The target is a glutaredoxin domain-containing protein: MKIVLYGKQGHAYTVAFKNFLNSTDVPYIYKDVFKDAEARDHSKKLYDGVVRFPTLFVDDAIYLTPTTEEFNKIMQDLRLRA

The starting antibody Fv, numbered sequentially along each chain: VH: QVQLQESGPGLVKPSETLSLTCTVSGFSVSSYDVHWVRQAPGKGLEWLGVIEKDGKTEYNTPFTSRLTISVDTSKNQFSLKLSSVTAADTAVYYCARADDFIMSHWGQGTLVTVSS VL: EIVLTQSPDFQSVTPKEKVTITCRASQSIFRNLHWYQQKPDQSPKLLIKHASISQSGIPSRFSGSGSGTDFTLTINSLEAEDAATYYCQQTPRRPRTFGQGTKLEIK

Folding the sequences together gives this model.
């Protein structure tokens, strides 16, 4: 299971989502969409030319700008798969 | 300008191998996934499989024993081979370029008829 | 695998009216539901990705909504050229699946 989080350093949702992920034993990759050119370009494709965040990837599933409630549900579902 | 074009024989005999080519331009074959989708006359879309930009393939369950998708990067061509065909394999076959499995650019399609 | 069930299978429609098409997924897929339009004798064309994000060049009368298992494509003021078959597609689960299609014809 591969988890990737696109975010922006210092942004409240990015910090919150990293805290949720760090509270689990599930490893993840973090990329800043303003520092990583590949992540920035990918974000633009996902959001029709605009860089947006956060974006969570769980294997083939893409979660565009989940709310903190949606993110928590996603995390609960991931723990059930583990 | 992104373009995809399917080509191959329009008539294939039962039990033989259907072989199609998708020639692409306007993008690098190493940068995008290409999917194959078919549509039997009067029916809906059926996803066949994908070759991902890293060369990995994934096939729809009914086709795992008969389907091969490949790429020739030097020719900007993707290939589909479907072995042991029957009349049920008669369809319009499409290739499509995708990002994240969403098919944003489609070829025109090519009809393949399986008949004696 | 995820089954996508569209409703209705077929609908006769009148220009200028509002038309809604639904797609129901057998399992939750968040907003990973995409809509395609296929006019007679043409290739499918991507209209909307991720439930509600319209592709460039798509008329504003098309909109999408939904999350989880229930999704809707809306055509706010139908035009004659919108007579086509519409397919939903899901991406998070293998194999990738399409709904069975919804055909719209002009009355």
């Amino acid at each position: 299971m591969k988890i990737v989080l696109y975010g922006k350093q210092g942004h409240a949702y990015t910090v919150a989502f990293k805290n949720f992920l760090n509270s689990t034993d599930v490893p993840y990759i973090y990329k800043d969409v303003f520092k990583d050119a590949e992540a920035r370009d990918h974000s633009k494709k996902l959001y029709d030319g605009v860089v947006r965040f956060p974006t969570l990837f769980v294997d083939d599933a893409i979660y565009l700008t989940p709310t903190t409630e949606e993110f928590n549900k996603i995390m609960q579902d991931l723990r059930l798969r583990a | 300008q992104v373009q995809l074009q399917e080509s191959g024989p329009g008539l294939v005999k039962p039990s033989e191998t259907l072989s199609l080519t998708c020639t692409v331009s306007g993008f690098s074959v190493s940068s995008y996934d290409v999917h194959w989708v078919r549509q039997a006359p009067g029916k809906g879309l059926e996803w066949l499989g994908v070759i991902e930009k890293d060369g990995k393939t994934e096939y729809n369950t009914p086709f795992t024993s008969r389907l091969t998708i490949s790429v020739d990067t030097s020719k900007n061509q993707f290939s589909l081979k479907l072995s042991s065909v029957t009349a049920a394999d008669t369809a319009v076959y499409y290739c499509a370029r995708a990002d994240d499995f969403i098919m944003s650019h489609w070829g025109q399609g090519t009809l393949v008829t399986v008949s004696s | 695998e995820i089954v996508l069930t569209q409703s209705p299978d077929f609908q006769s429609v009148t220009p200028k009216e509002k038309v809604t098409i639904t797609c129901r997924a057998s399992q939750s897929i968040f907003r990973n539901l995409h809509w395609y339009q296929q006019k007679p004798d043409q290739s499918p064309k991507l209209l909307i990705k991720h439930a509600s994000i319209s592709q460039s060049g798509i008329p504003s009368r098309f909109s999408g909504s939904g999350s989880g298992t229930d999704f809707t494509l809306t055509i706010n003021s139908l035009e004659a050229e919108d007579a086509a078959t519409y397919y939903c597609q899901q991406t998070p689960r293998r194999p990738r699946t399409f709904g069975q299609g919804t055909k719209l014809e002009i009355k």

All structures and binding outcomes here are computed predictions, not measurements.

The first step changes heavy phenylalanine 101 to tryptophan and light isoleucine 53 to leucine. The phenylalanine rests against target Asp60, while the isoleucine grazes target Leu46, Asp48 and Leu64. The predicted effect on binding is unfavorable, so the starting design remains the parent sequence. The tryptophan finds no steady contact, heavy Asp99 loses its salt bridge to target Lys45, and light His50 leaves target Ile62. The larger ring may unsettle its loop.

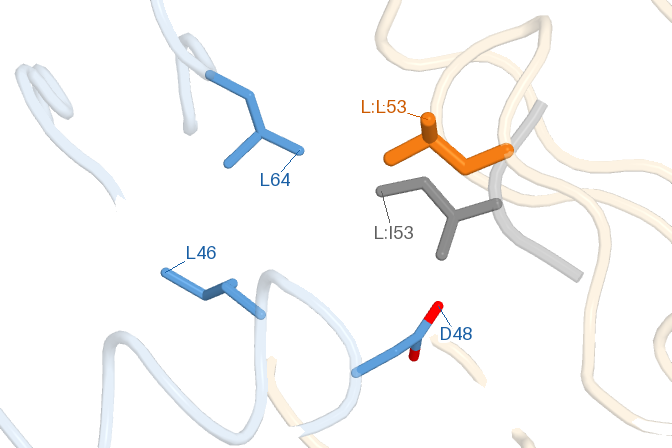
Light isoleucine 53 to leucine, with the old side chain gray, the new one orange, and target Leu46, Asp48 and Leu64 blue. Throughout, dashed lines are the polar contacts of just the one model drawn; the text goes by what most predictions agree on, which may be fewer bonds.

Next come light phenylalanine 30 to leucine and light arginine 31 to lysine. The ring lies against target Tyr63, Pro66 and Glu70; the arginine pairs with target Glu70 and hydrogen-bonds to the target's Leu64 backbone. This is probably a far worse binder, and is dropped. No reliable pose emerges, suggesting that hydrophobicity and charge alone are insufficient here.

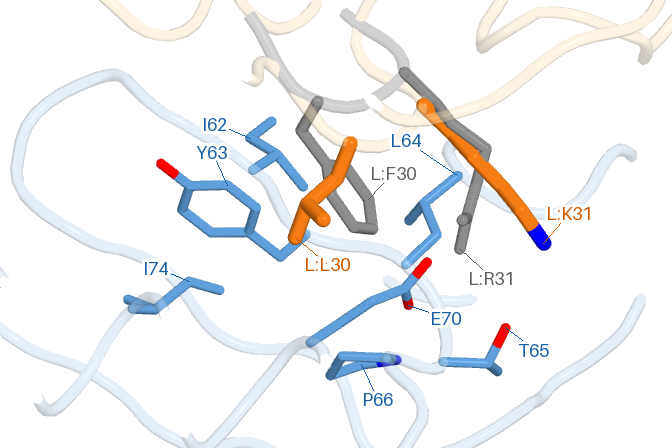
Light phenylalanine 30 to leucine and arginine 31 to lysine, with target Tyr63, Leu64 and Glu70.

Heavy aspartate 99 to serine accompanies light serine 54 to methionine. The aspartate pairs with target Lys45, and the original serine skims target Asp48. My read is a large predicted loss of affinity, so the parent sequence stays. The complex is uncertain, plausibly because serine cannot replace the negative charge.

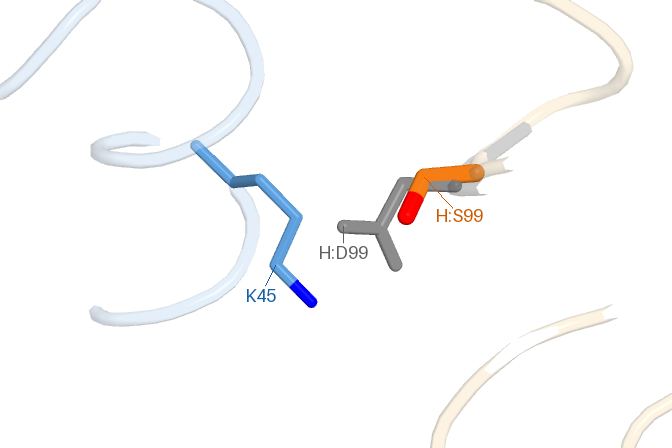
Heavy aspartate 99 to serine, with target Lys45.

Heavy aspartate 99 to glutamate and light arginine 94 to lysine alter salt bridges to target Lys45 and Asp60, respectively. As modelled, the binder greatly underperforms the parent sequence and is discarded. It has no dependable placement. Both charges survive, so geometry, perhaps glutamate's extra length, may matter.

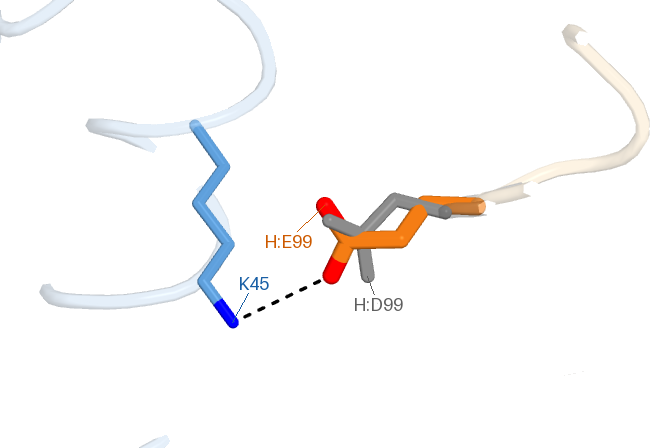
Heavy aspartate 99 to glutamate, with target Lys45.

Light phenylalanine 30 to glycine and light arginine 31 to asparagine replace the ring on target Tyr63 and the charge facing target Glu70. Against the parent sequence, the pair likely loses heavily on binding and is not kept. The pose is unresolved; these smaller residues probably reproduce neither interaction.

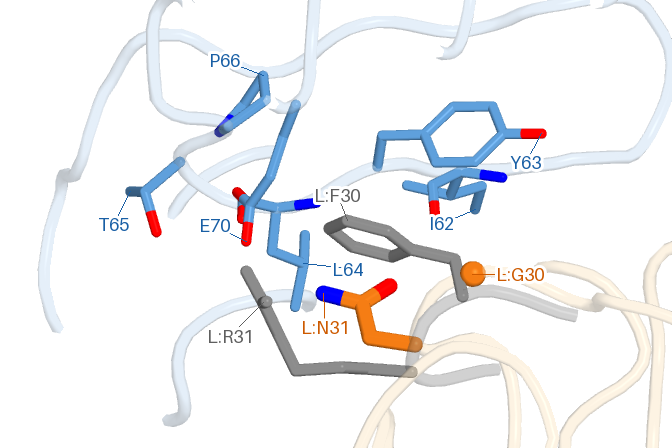
Light phenylalanine 30 to glycine and arginine 31 to asparagine, with target Tyr63, Pro66 and Glu70.

The next step takes light proline 92 to lysine and light arginine 94 to serine. The proline touches target Ala61, and the arginine pairs with target Asp60. The predicted effect is about neutral, and the parent sequence stays. Lysine keeps the contact with target Ala61, while serine only brushes target Asp60. That salt bridge seems dispensable, unless the new lysine compensates.

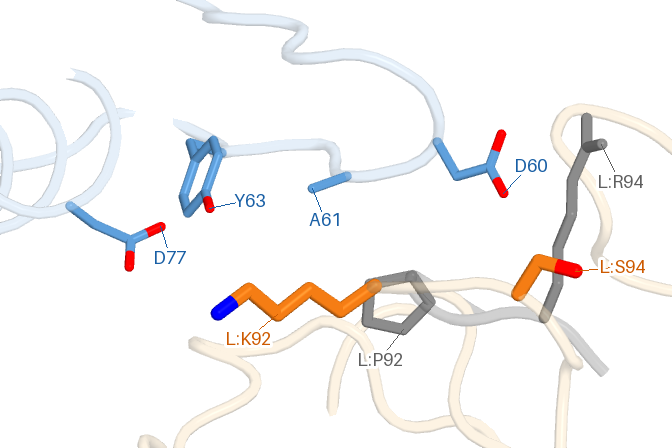
Light proline 92 to lysine and arginine 94 to serine, with target Asp60 and Ala61.

Heavy phenylalanine 101 to tryptophan now joins light arginine 31 to glycine. The old ring meets target Asp60, and the arginine holds target Leu64 and Glu70. This is probably a much weaker binder, and is set aside. No trustworthy complex results. Glycine cannot supply arginine's polar contacts, though the tryptophan may also contribute.

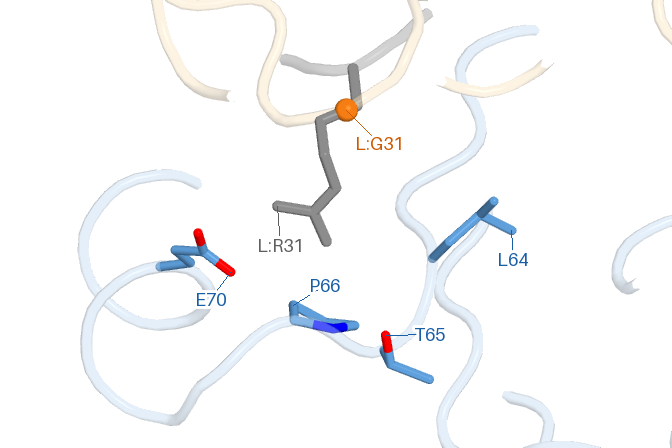
Light arginine 31 to glycine, with target Leu64 and Glu70.

Heavy aspartate 99 to tyrosine and light proline 92 to phenylalanine change the partners of target Lys45 and Ala61. I read this as a probable loss of affinity, and the parent sequence stands. The tyrosine lies against target His42 and Lys45, and the phenylalanine spans target Ala61 and Tyr63. Light Phe30 trades target Pro66 for Lys73 and Ile74, and light Lys49 reaches target Asp48, but heavy Phe101 leaves target Asp60 and light His50 leaves target Ile62. The added packing may not repay the missing salt bridge.

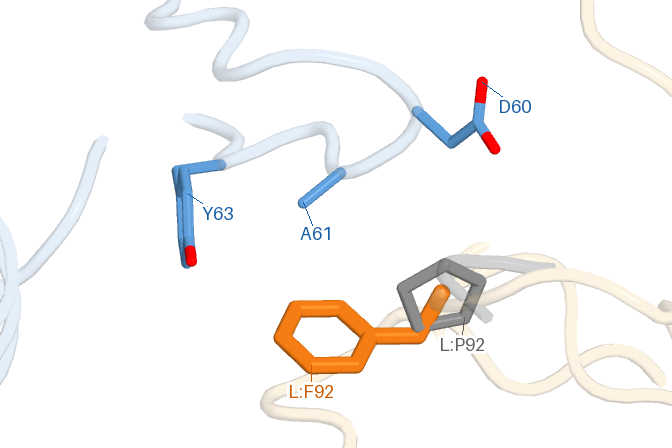
Light proline 92 to phenylalanine, with target Asp60, Ala61 and Tyr63.

Light phenylalanine 30 to threonine and light arginine 31 to glutamine revisit the contacts around target Tyr63 and Glu70. The binder is predicted to fall far short of the parent sequence and is dropped. Its placement is uncertain, perhaps because threonine covers little surface and glutamine lacks a charge.

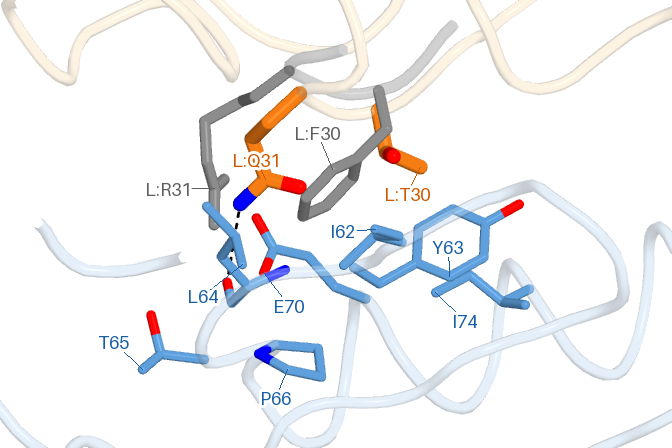
Light phenylalanine 30 to threonine and arginine 31 to glutamine, with target Tyr63, Glu70 and Ile74.

Light phenylalanine 30 to asparagine comes with light serine 54 to arginine. The ring covers the target's Tyr63 patch, while the serine hardly reaches target Asp48. The pair likely loses to the parent sequence by a wide margin and is discarded. No clear pose appears even with light Arg31 intact, suggesting that the ring itself matters.

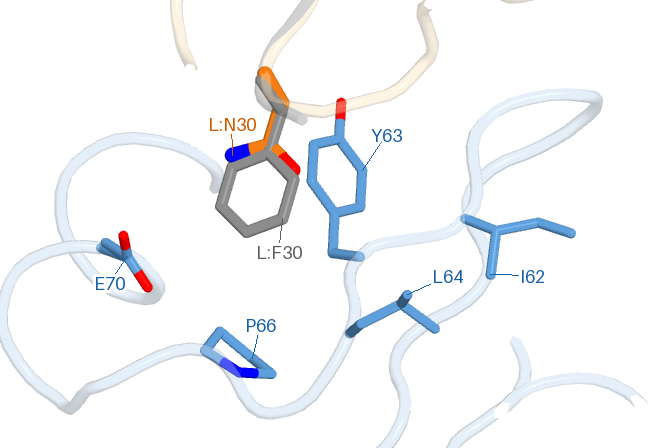
Light phenylalanine 30 to asparagine, with target Tyr63, Pro66 and Glu70.

Heavy tyrosine 32 to aspartate and light asparagine 32 to tyrosine replace hydrogen-bond partners of target Lys45 and the target's Ile62 backbone, respectively. The prediction is strongly unfavorable, and neither is kept. Without a reliable structure, crowding by the new tyrosine is only one possible cause.

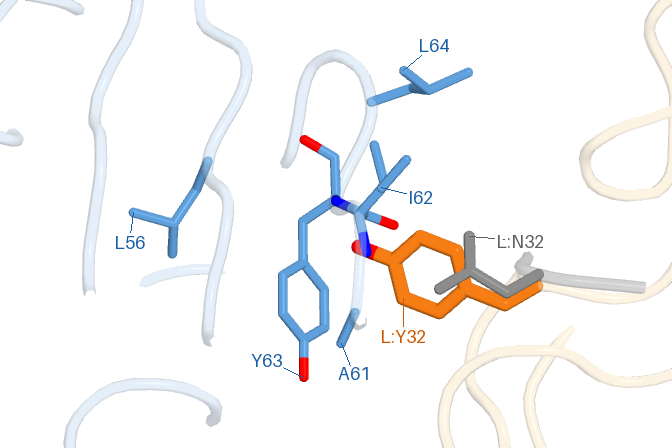
Light asparagine 32 to tyrosine, laid onto the parent's pose, with target Ala61, Ile62 and Tyr63.

Heavy tyrosine 32 to arginine and light proline 92 to arginine change residues touching target Lys45 and Ala61. This is probably a far poorer binder, so the parent sequence stays. The pose is undetermined. Since light position 92 tolerates lysine in an earlier pair, repulsion between heavy Arg32 and target Lys45 is a plausible cause.

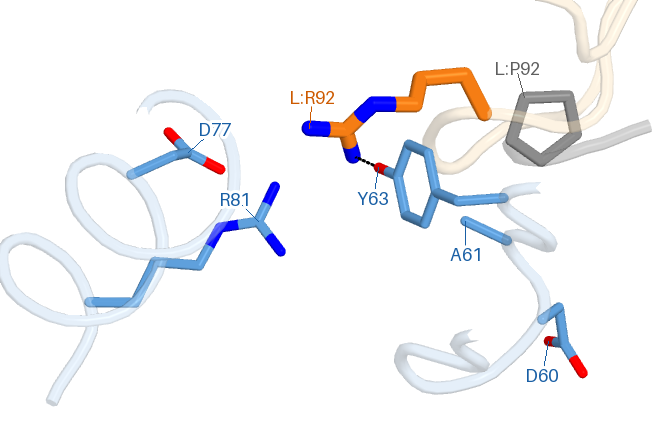
Light proline 92 to arginine, with target Ala61, Asp77 and Arg81.

Light phenylalanine 30 to glycine and light arginine 94 to serine replace the ring on target Tyr63 and a salt bridge to target Asp60. My read is a steep predicted drop in affinity, and neither carries forward. No convincing pose forms. The same serine appears in a neutral step, so suspicion falls on the missing ring.

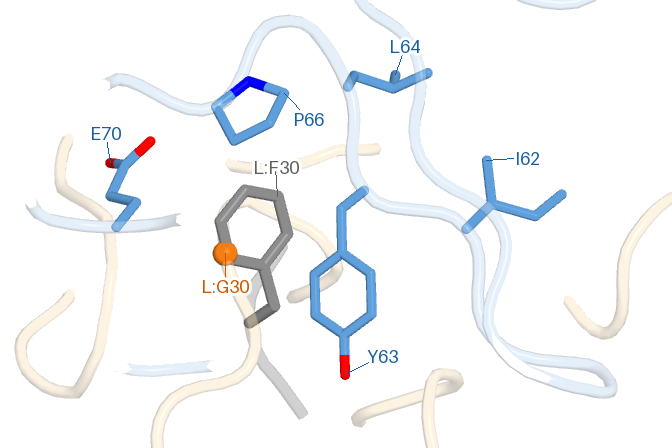
Light phenylalanine 30 to glycine, with target Tyr63, Pro66 and Glu70.

Light proline 92 to phenylalanine is paired with light arginine 96 to lysine. The proline contacts target Ala61, and the arginine forms a close-packed salt bridge with target Asp60. As modelled, the binder outperforms the parent sequence and replaces it. Light Phe92 covers target Ala61 and Tyr63, and the lysine keeps the bridge. Light Phe30 again trades target Pro66 for Lys73 and Ile74, while light Arg94 settles against target Asp60 and heavy Phe101 leaves it. Broader aromatic packing with heavy Asp99 intact may explain the gain, though neither mutation is tested alone.

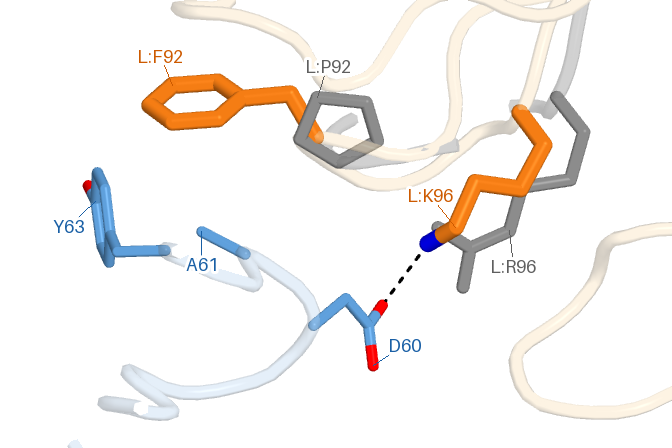
Light proline 92 to phenylalanine and arginine 96 to lysine, with target Asp60, Ala61 and Tyr63.

Next are heavy glutamate 58 to serine and light arginine 94 to lysine. The glutamate now has no steady target contact, and the arginine pairs with target Asp60. Against the parent sequence, this likely wins on binding, and both mutations carry forward. The lysine preserves the bridge and packing, the serine makes no steady contact, and heavy Phe101 returns to target Asp60. Contacts explain little here, but the glutamate lies near that aspartate in the starting design, so removing it may ease repulsion.

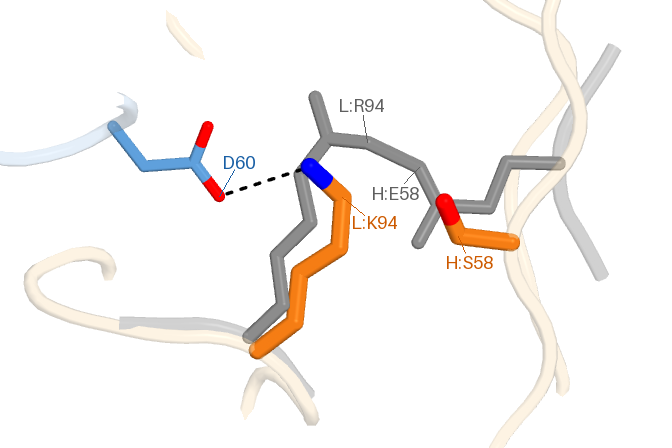
Light arginine 94 to lysine and heavy glutamate 58 to serine, with target Asp60.

Heavy phenylalanine 101 to tyrosine and light asparagine 32 to phenylalanine alter the packing on target Asp60 and the hydrogen bond to the target's Ile62 backbone. The predicted effect is very unfavorable, and both are dropped. The complex is unresolved; the new phenylalanine cannot make that bond and may be too bulky.

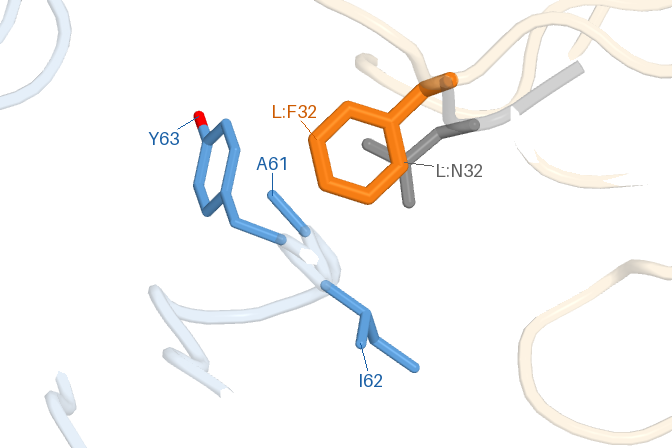
Light asparagine 32 to phenylalanine, with target Ala61, Ile62 and Tyr63.

Heavy aspartate 100 to proline accompanies light isoleucine 53 to leucine. The aspartate hydrogen-bonds to target His42 and leans on target Ile62; the isoleucine grazes target Leu46, Asp48 and Leu64. This is probably a far worse binder, and is not kept. Proline only skims target His42, and leucine target Leu46. Heavy Phe101 gains target Ile62, but light Phe30 loses target Lys73 and light Lys49 loses its bond to the target's Lys45 backbone. Lost hydrogen bonds and a constrained loop are likely causes.

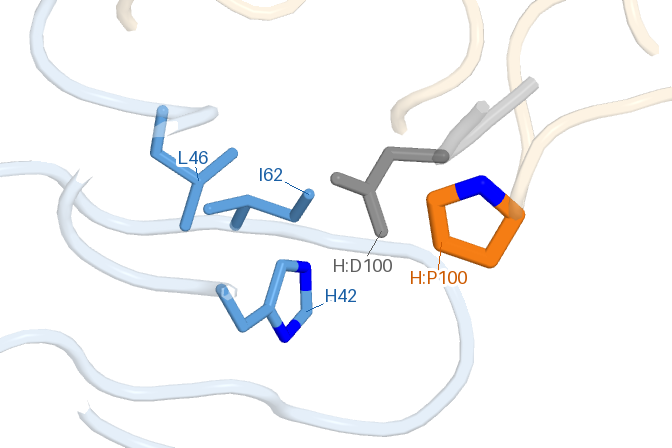
Heavy aspartate 100 to proline, with target His42, Leu46 and Ile62.

Heavy aspartate 100 to glycine comes with light histidine 50 to tyrosine. The aspartate engages target His42 and Ile62, and the histidine sits on target Ile62 and Leu64. The binder is predicted to trail the parent sequence badly and is discarded. No reliable pose remains, perhaps because glycine forfeits the hydrogen bond or tyrosine crowds the surface.

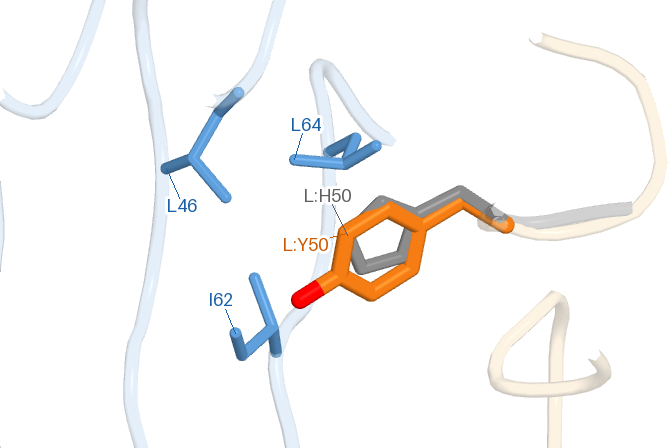
Light histidine 50 to tyrosine, laid onto the parent's pose, with target Leu46, Ile62 and Leu64.

The best design carries heavy Ser58 and light Phe92, Lys94 and Lys96, and is predicted to bind far better than the start: VH: QVQLQESGPGLVKPSETLSLTCTVSGFSVSSYDVHWVRQAPGKGLEWLGVIEKDGKTSYNTPFTSRLTISVDTSKNQFSLKLSSVTAADTAVYYCARADDFIMSHWGQGTLVTVSS VL: EIVLTQSPDFQSVTPKEKVTITCRASQSIFRNLHWYQQKPDQSPKLLIKHASISQSGIPSRFSGSGSGTDFTLTINSLEAEDAATYYCQQTFRKPKTFGQGTKLEIK

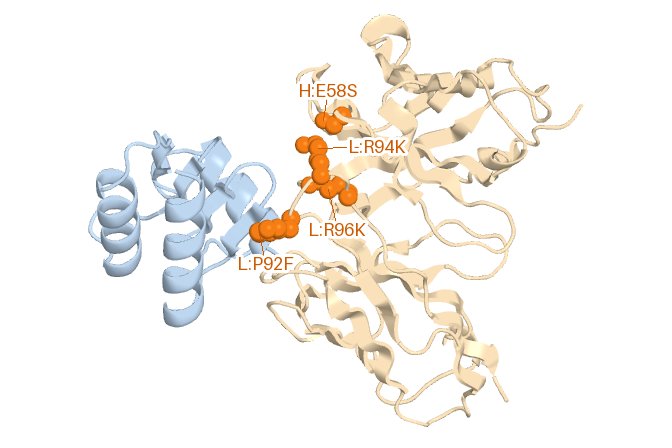
The final complex, with the target pale blue, the binder pale orange and the mutated side chains as orange spheres.

The predictions favor aromatic rings at light 30 and 92, together covering target Ala61, Tyr63 and the helix bearing Glu70, Lys73 and Ile74. They also favor complementary charges: light Arg31 for target Glu70, heavy Asp99 for target Lys45, and lysines at light 94 and 96 for target Asp60, alongside a neutral heavy 58. The best model retains hydrogen bonds from heavy Asp100 to target His42 and from light Arg31, Asn32 and Lys49 to the target backbone, plus packing by light His50 and heavy Phe101.

They disfavor shrinking light 30 or 31, putting a ring at light 32, enlarging heavy 101, charging heavy 32, or replacing heavy Asp99 or Asp100. Because every mutation comes in a pair, each single-position preference remains an inference.